Nanobody mutations at a mixed surface of redox-active disulfide protein 2

The site on redox-active disulfide protein 2 from Eubacteriales posed a mixed chemical problem. A helix end, loops and strands placed charged side chains beside greasy ones and exposed backbone groups, so a binder had to cover nonpolar surface without stranding polar atoms. The structures and outcomes described here were all computed, and no affinity was measured.

Target sequence: MNIKILGMGCANCKKLYQSAEEAVKELNTDANIEKVEDIQKIMEYGVMRTPAIVINEKVKAFGRVPSKDEIKEYIKEEN

Starting nanobody: EVQLVESGGGVVQPGGSLRLSCVASRIIRRMELMAWYRQTPGNQRDWLATIESDGSTDYADSVKGRFTVSRDNAKNTVYLQMNSLRPEDTALYYCRDNVRGYWGQGTLVTVSS

This is the structural model for those sequences.
Amino acid sequence: MNIKILGMGCANCKKLYQSAEEAVKELNTDANIEKVEDIQKIMEYGVMRTPAIVINEKVKAFGRVPSKDEIKEYIKEEN
Amino acid sequence: EVQLVESGGGVVQPGGSLRLSCVASRIIRRMELMAWYRQTPGNQRDWLATIESDGSTDYADSVKGRFTVSRDNAKNTVYLQMNSLRPEDTALYYCRDNVRGYWGQGTLVTVSS
Repeated sequence: MNIKILGMGCANCKKLYQSAEEAVKELNTDANIEKVEDIQKIMEYGVMRTPAIVINEKVKAFGRVPSKDEIKEYIKEEN
Repeated sequence: EVQLVESGGGVVQPGGSLRLSCVASRIIRRMELMAWYRQTPGNQRDWLATIESDGSTDYADSVKGRFTVSRDNAKNTVYLQMNSLRPEDTALYYCRDNVRGYWGQGTLVTVSS
């Protein structure tokens, strides 16, 4: 499972990354969490607003910081 | 099985126009984040334009001002209006549902004199 956090290091991007780490840990799932900070690569996902969370190449949320519980549900959708 | 079908590609002269269509299957009940991409041989797919469920749009710099993405929710369809076409716009054009990860099979656009 590959989780990507899209954004260029803003406060909300850091918050999303931390919540994703916590969600993965609490679910005890085998997932790789990656930051994507290159604007050209971010645009390849077609999102217009950051932060965004992408799991297995599917955009789960963009332009907001989903809760840890929402992120857990996104992870479960991919399992 | 088939979730997205592109159409409207063809051969057009430089300066010409084409309108591409992407019809989404009823499995795609709501087109939350739809995008157009294109690909030339030997290269990765390039993002061109995005349209959200509320009609908000954004474009790659290479096509801004020439291409317009739009949607018709009643027809479950997204369009790409391509104006002022150039030979470098020659490519296979793809529609993608970026929430569900579906790609269409593509429609070929050839711009030549």

Numbering runs sequentially along each chain, without an antibody scheme, and residues belong to the nanobody unless labelled as the target's. Initially, L33 lay against target V59 and F62, W47 against target M43 and G46, and D58 against target M48. E52 touched target M48 and F62 and formed a salt bridge with target R49. Y37, T50, R96 and N98 made hydrogen bonds to the target backbone. Each candidate was built from, and compared with, the best design so far, called the incumbent.

1. G101W made the modelled interaction much weaker. This CDR3 glycine had only grazed target K58, and with tryptophan there the nanobody could not be placed reliably. The large indole probably found too little room.

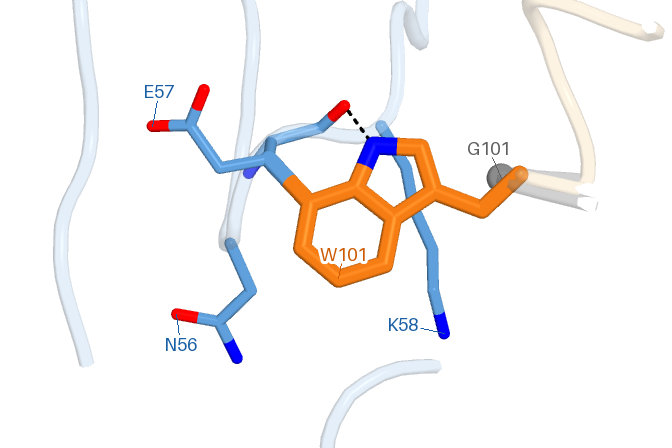
G101W near target N56, E57 and K58, with the old side chain gray, the new one orange and target residues blue. In every panel, a dashed line is a polar contact in that particular model; only those that persist from model to model count as bonds in the text.

2. With L33M, predicted affinity fell sharply. The CDR1 leucine had rested on target V59 and F62, whereas the methionine candidate had no dependable binding geometry. Methionine is also hydrophobic, but its longer, unbranched chain may have fitted this patch poorly.

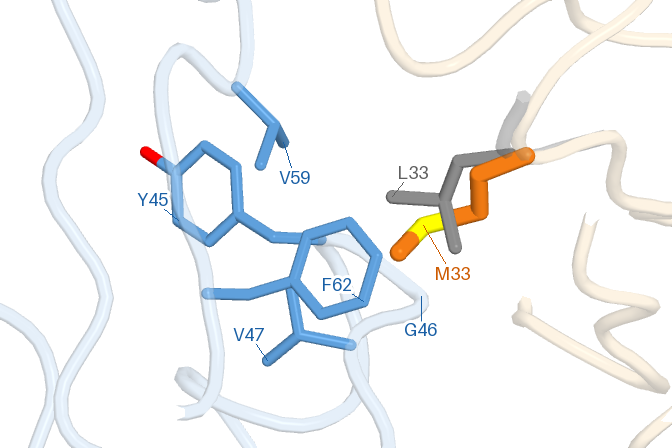
L33M, laid onto the earlier pose, near target G46, V59 and F62.

3. R100H left predicted affinity essentially unchanged, and the incumbent stayed. Arginine and histidine both merely brushed target K58, suggesting that this CDR3 position contributed little direct contact.

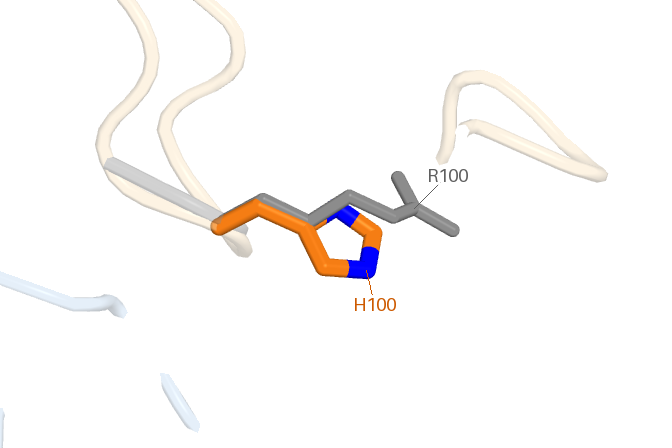
R100H, with no target residue close enough to be drawn.

4. G101A strengthened the modelled interaction and became the incumbent. Where glycine had skimmed target K58, alanine lightly touched both target E57 and K58. A methyl group may have filled a space too small for tryptophan, or restrained the flexible loop.

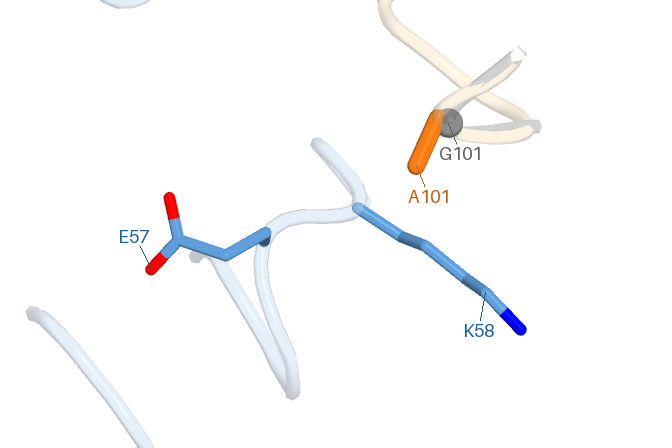
G101A beside target E57 and K58.

5. Predicted affinity fell with R100K. Lysine kept both the positive charge and the faint contact with target K58. Since histidine had been tolerated here, the contacts offered no explanation for the loss.

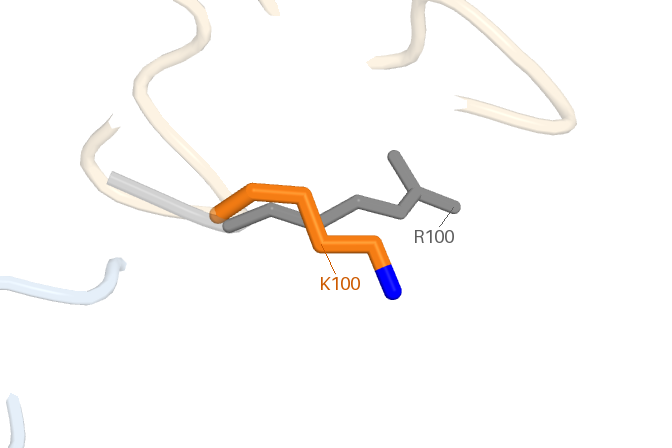
R100K, with no target residue within drawing range.

6. T50H greatly weakened the modelled interaction. The CDR2 threonine had sat against target G46 and hydrogen-bonded to its backbone; with histidine, the arrangement of the complex became uncertain. Glycine allows a close approach, and an imidazole ring was probably too large to stand in for the compact threonine.

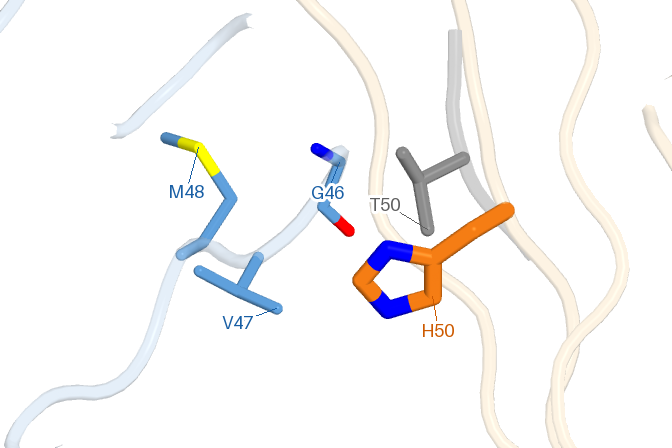
T50H beside target G46, V47 and M48.

7. R96S brought a steep fall in predicted affinity. Arginine had reached from CDR3 to hydrogen-bond with the backbone of target E57, but the serine candidate yielded no trustworthy complex. Serine can donate a hydrogen bond, yet it presumably lacked the necessary reach or charge.

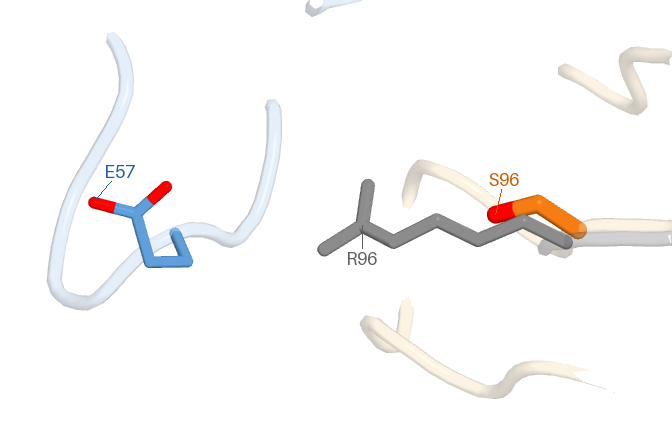
R96S near target E57.

8. The modelled interaction became far weaker with V99P. The CDR3 valine had only marginal contact with target K58 and V59, yet proline left the binding mode unresolved. Its ring restricts the backbone and removes an amide hydrogen, which may have disturbed the backbone pairing of neighbouring N98 with target V59.

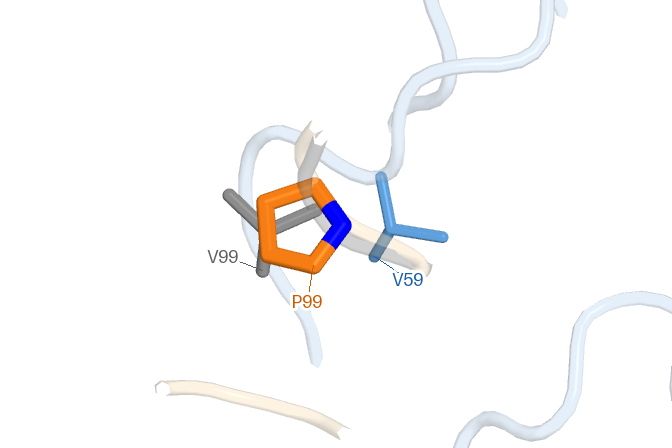
V99P near target V59.

9. N98Y lowered predicted affinity severely. Asparagine had hydrogen-bonded to the backbone of target Y45, while its own backbone paired with that of target V59. No convincing placement emerged with tyrosine, whose ring probably could not occupy the position of a small amide.

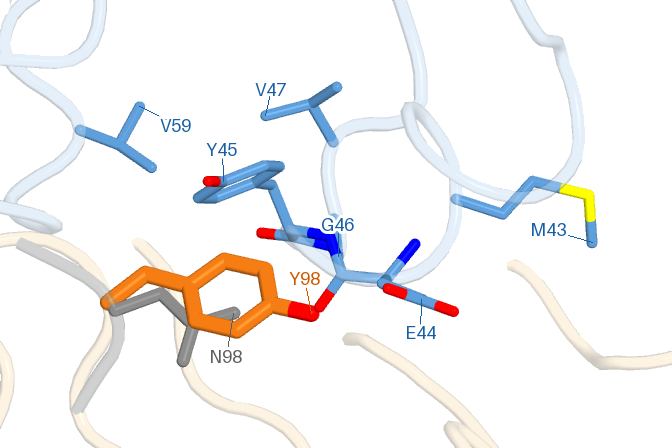
N98Y, overlaid on the earlier pose, near target E44, Y45, G46 and V59.

10. With R96I, the modelled interaction was much weaker. The arginine's bond to the backbone of target E57 was again given up, and the docking became unreliable. Isoleucine's side chain cannot form hydrogen bonds, so this result and R96S together suggested a need for a long, polar residue.

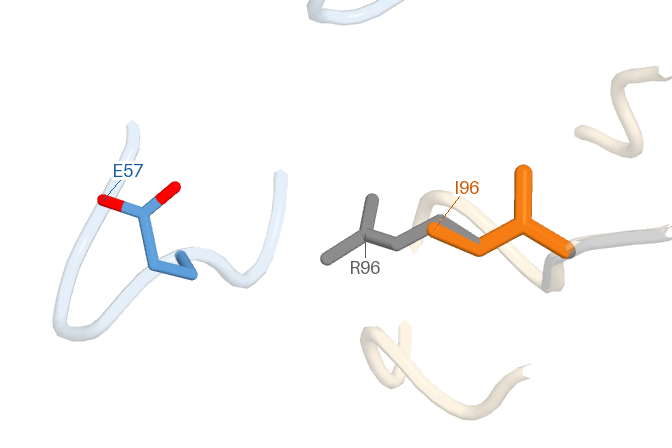
R96I, superimposed on the earlier pose, near target E57.

11. V99I reduced predicted affinity. Isoleucine packed against target V59, where valine had only grazed target K58 and V59. Closer contact therefore did not ensure a better design, perhaps because the extra carbon strained the loop's fit.

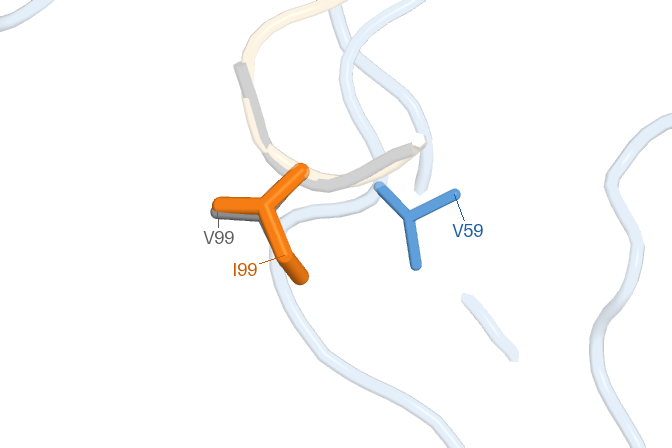
V99I beside target V59.

12. N98R+A101L made the modelled interaction far weaker. Asparagine's bonds to target Y45 and V59, and alanine's light touch on target E57 and K58, gave way to a poorly defined complex. Both mutations added bulk where larger residues had already fared badly, but their effects could not be separated.

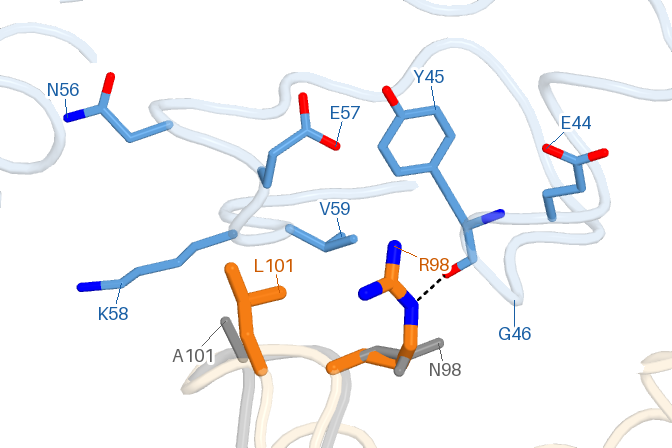
N98R+A101L near target E44, Y45, E57, K58 and V59.

13. Predicted affinity dropped steeply with V99L. In place of valine's slight contacts with target K58 and V59, leucine gave no settled orientation on the target. Taken with proline and isoleucine, this suggested that valine's size and branching suited the shape of CDR3.

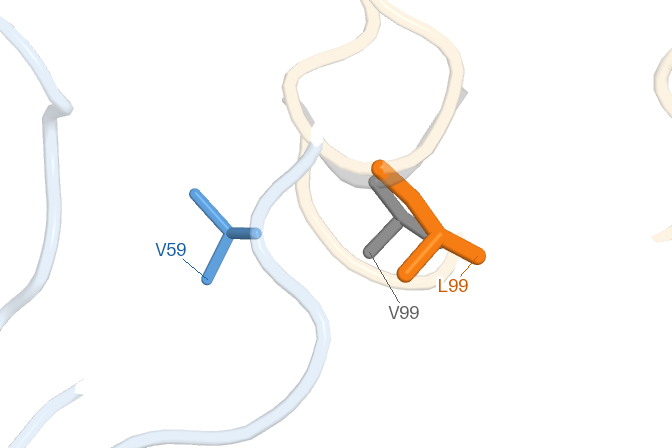
V99L near target V59.

14. L33A weakened the modelled interaction greatly. Alanine removed most of the side chain that had covered target V59 and F62, and the complex could no longer be modelled with confidence. With both a shorter and a longer replacement faring badly, the patch appeared to require leucine's shape as well as its hydrophobicity.

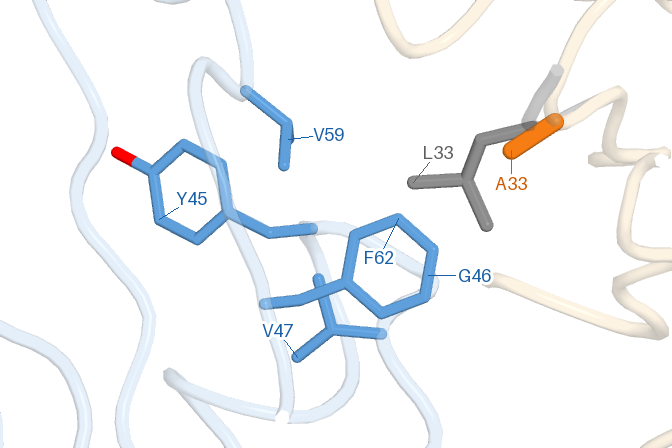
L33A, placed on the earlier pose, near target G46, V59 and F62.

15. D58Y raised predicted affinity greatly and became the incumbent, retaining G101A. Both the old and new CDR2 residues lay against target M48, but an aromatic face is a better partner for methionine than a carboxylate, which is costly to shield from water. That exchange probably accounted for the gain. The framework residue W47 also came into contact with target M48, while E52 lost its contact there.

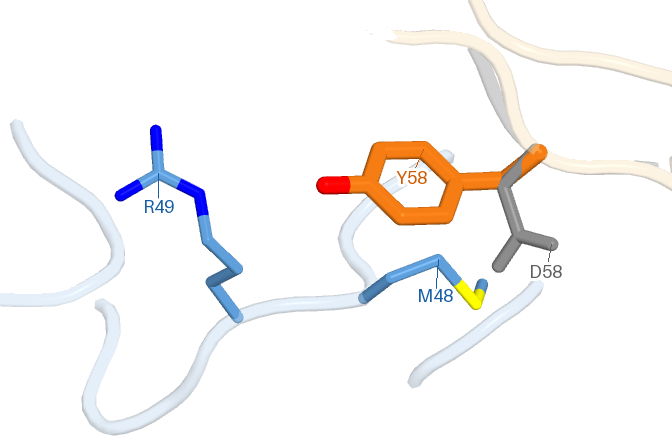
D58Y beside target M48 and R49.

16. With S53A+R96K, the modelled interaction grew stronger, and both mutations joined the incumbent. Position 53 in CDR2 made no persistent target contact before or after. Lysine hydrogen-bonded to the backbone of target E44, whereas arginine had bonded to that of target E57. L33 now touched target G46, Y37 bonded to its backbone, and N98 packed against target Y45, although T50 lost its packing on target G46. Unlike serine and isoleucine, lysine preserved a long, positively charged donor, which may have allowed this reseating. Neither mutation was tested alone, so neither could be given the credit.

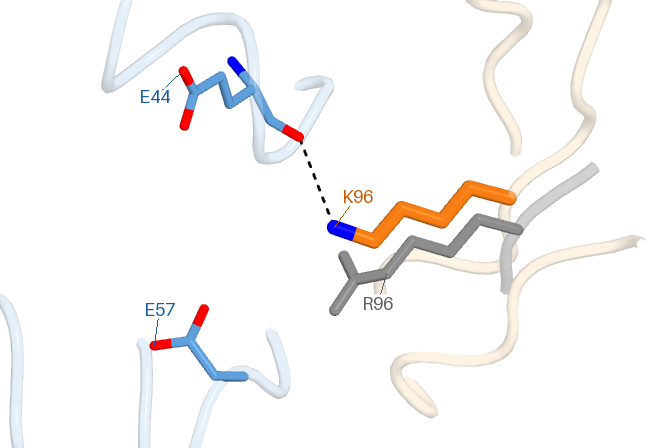
R96K between target E44 and E57.

17. A35I caused a large fall in predicted affinity. The CDR1 alanine had scarcely reached target G46, whereas isoleucine pressed against it. N98 gained packing on target V59, but the three contacts acquired in the preceding candidate disappeared: L33 and Y37 with target G46, and N98's packing with target Y45. The larger side chain may have acted as a wedge.

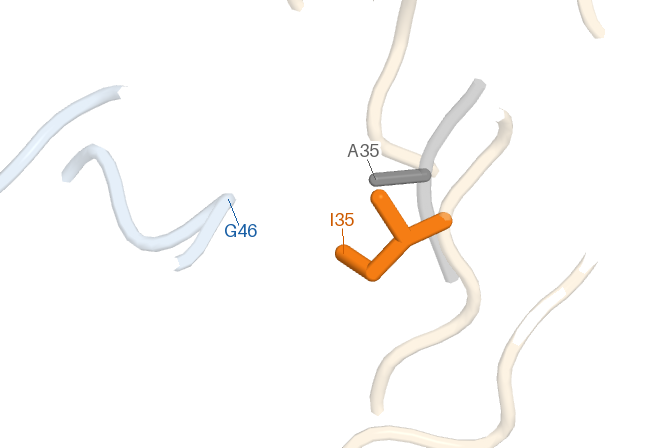
A35I beside target G46.

The best design overall was therefore candidate 16, carrying S53A+D58Y+R96K+G101A. Its predicted affinity was far above that of the starting nanobody, and its interface was modelled with confidence.

Final nanobody: EVQLVESGGGVVQPGGSLRLSCVASRIIRRMELMAWYRQTPGNQRDWLATIEADGSTYYADSVKGRFTVSRDNAKNTVYLQMNSLRPEDTALYYCKDNVRAYWGQGTLVTVSS

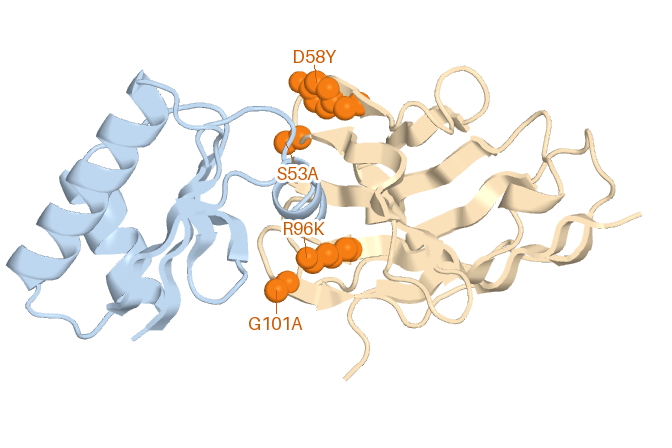
The final complex, with the target pale blue, the nanobody pale orange and side chains that differ from the start as orange spheres.

For this target, the predictions favored well-fitted hydrophobic cover around a set of backbone hydrogen bonds. The cover came from leucine at 33 on target G46, V59 and F62, and from an aromatic residue at 58 joining W47 on target M48. The bonds came from Y37 to target E44 and G46, a compact T50 to target G46, a small amide at 98 to target Y45, and a long cationic residue at 96, finally lysine, to target E44. N98 also paired backbone to backbone with target V59, and E52 supplied the salt bridge to target R49, although positions 37, 47 and 52 were never varied.

Elsewhere the predictions favored modest side chains: alanine at 35, valine at 99, and alanine at 101, which finally rested on target E57. They disfavored added bulk facing target G46 or at positions 98, 99 and 101, proline at 99, a reshaped side chain at 33, lysine at 100, and a short or nonpolar residue at 96.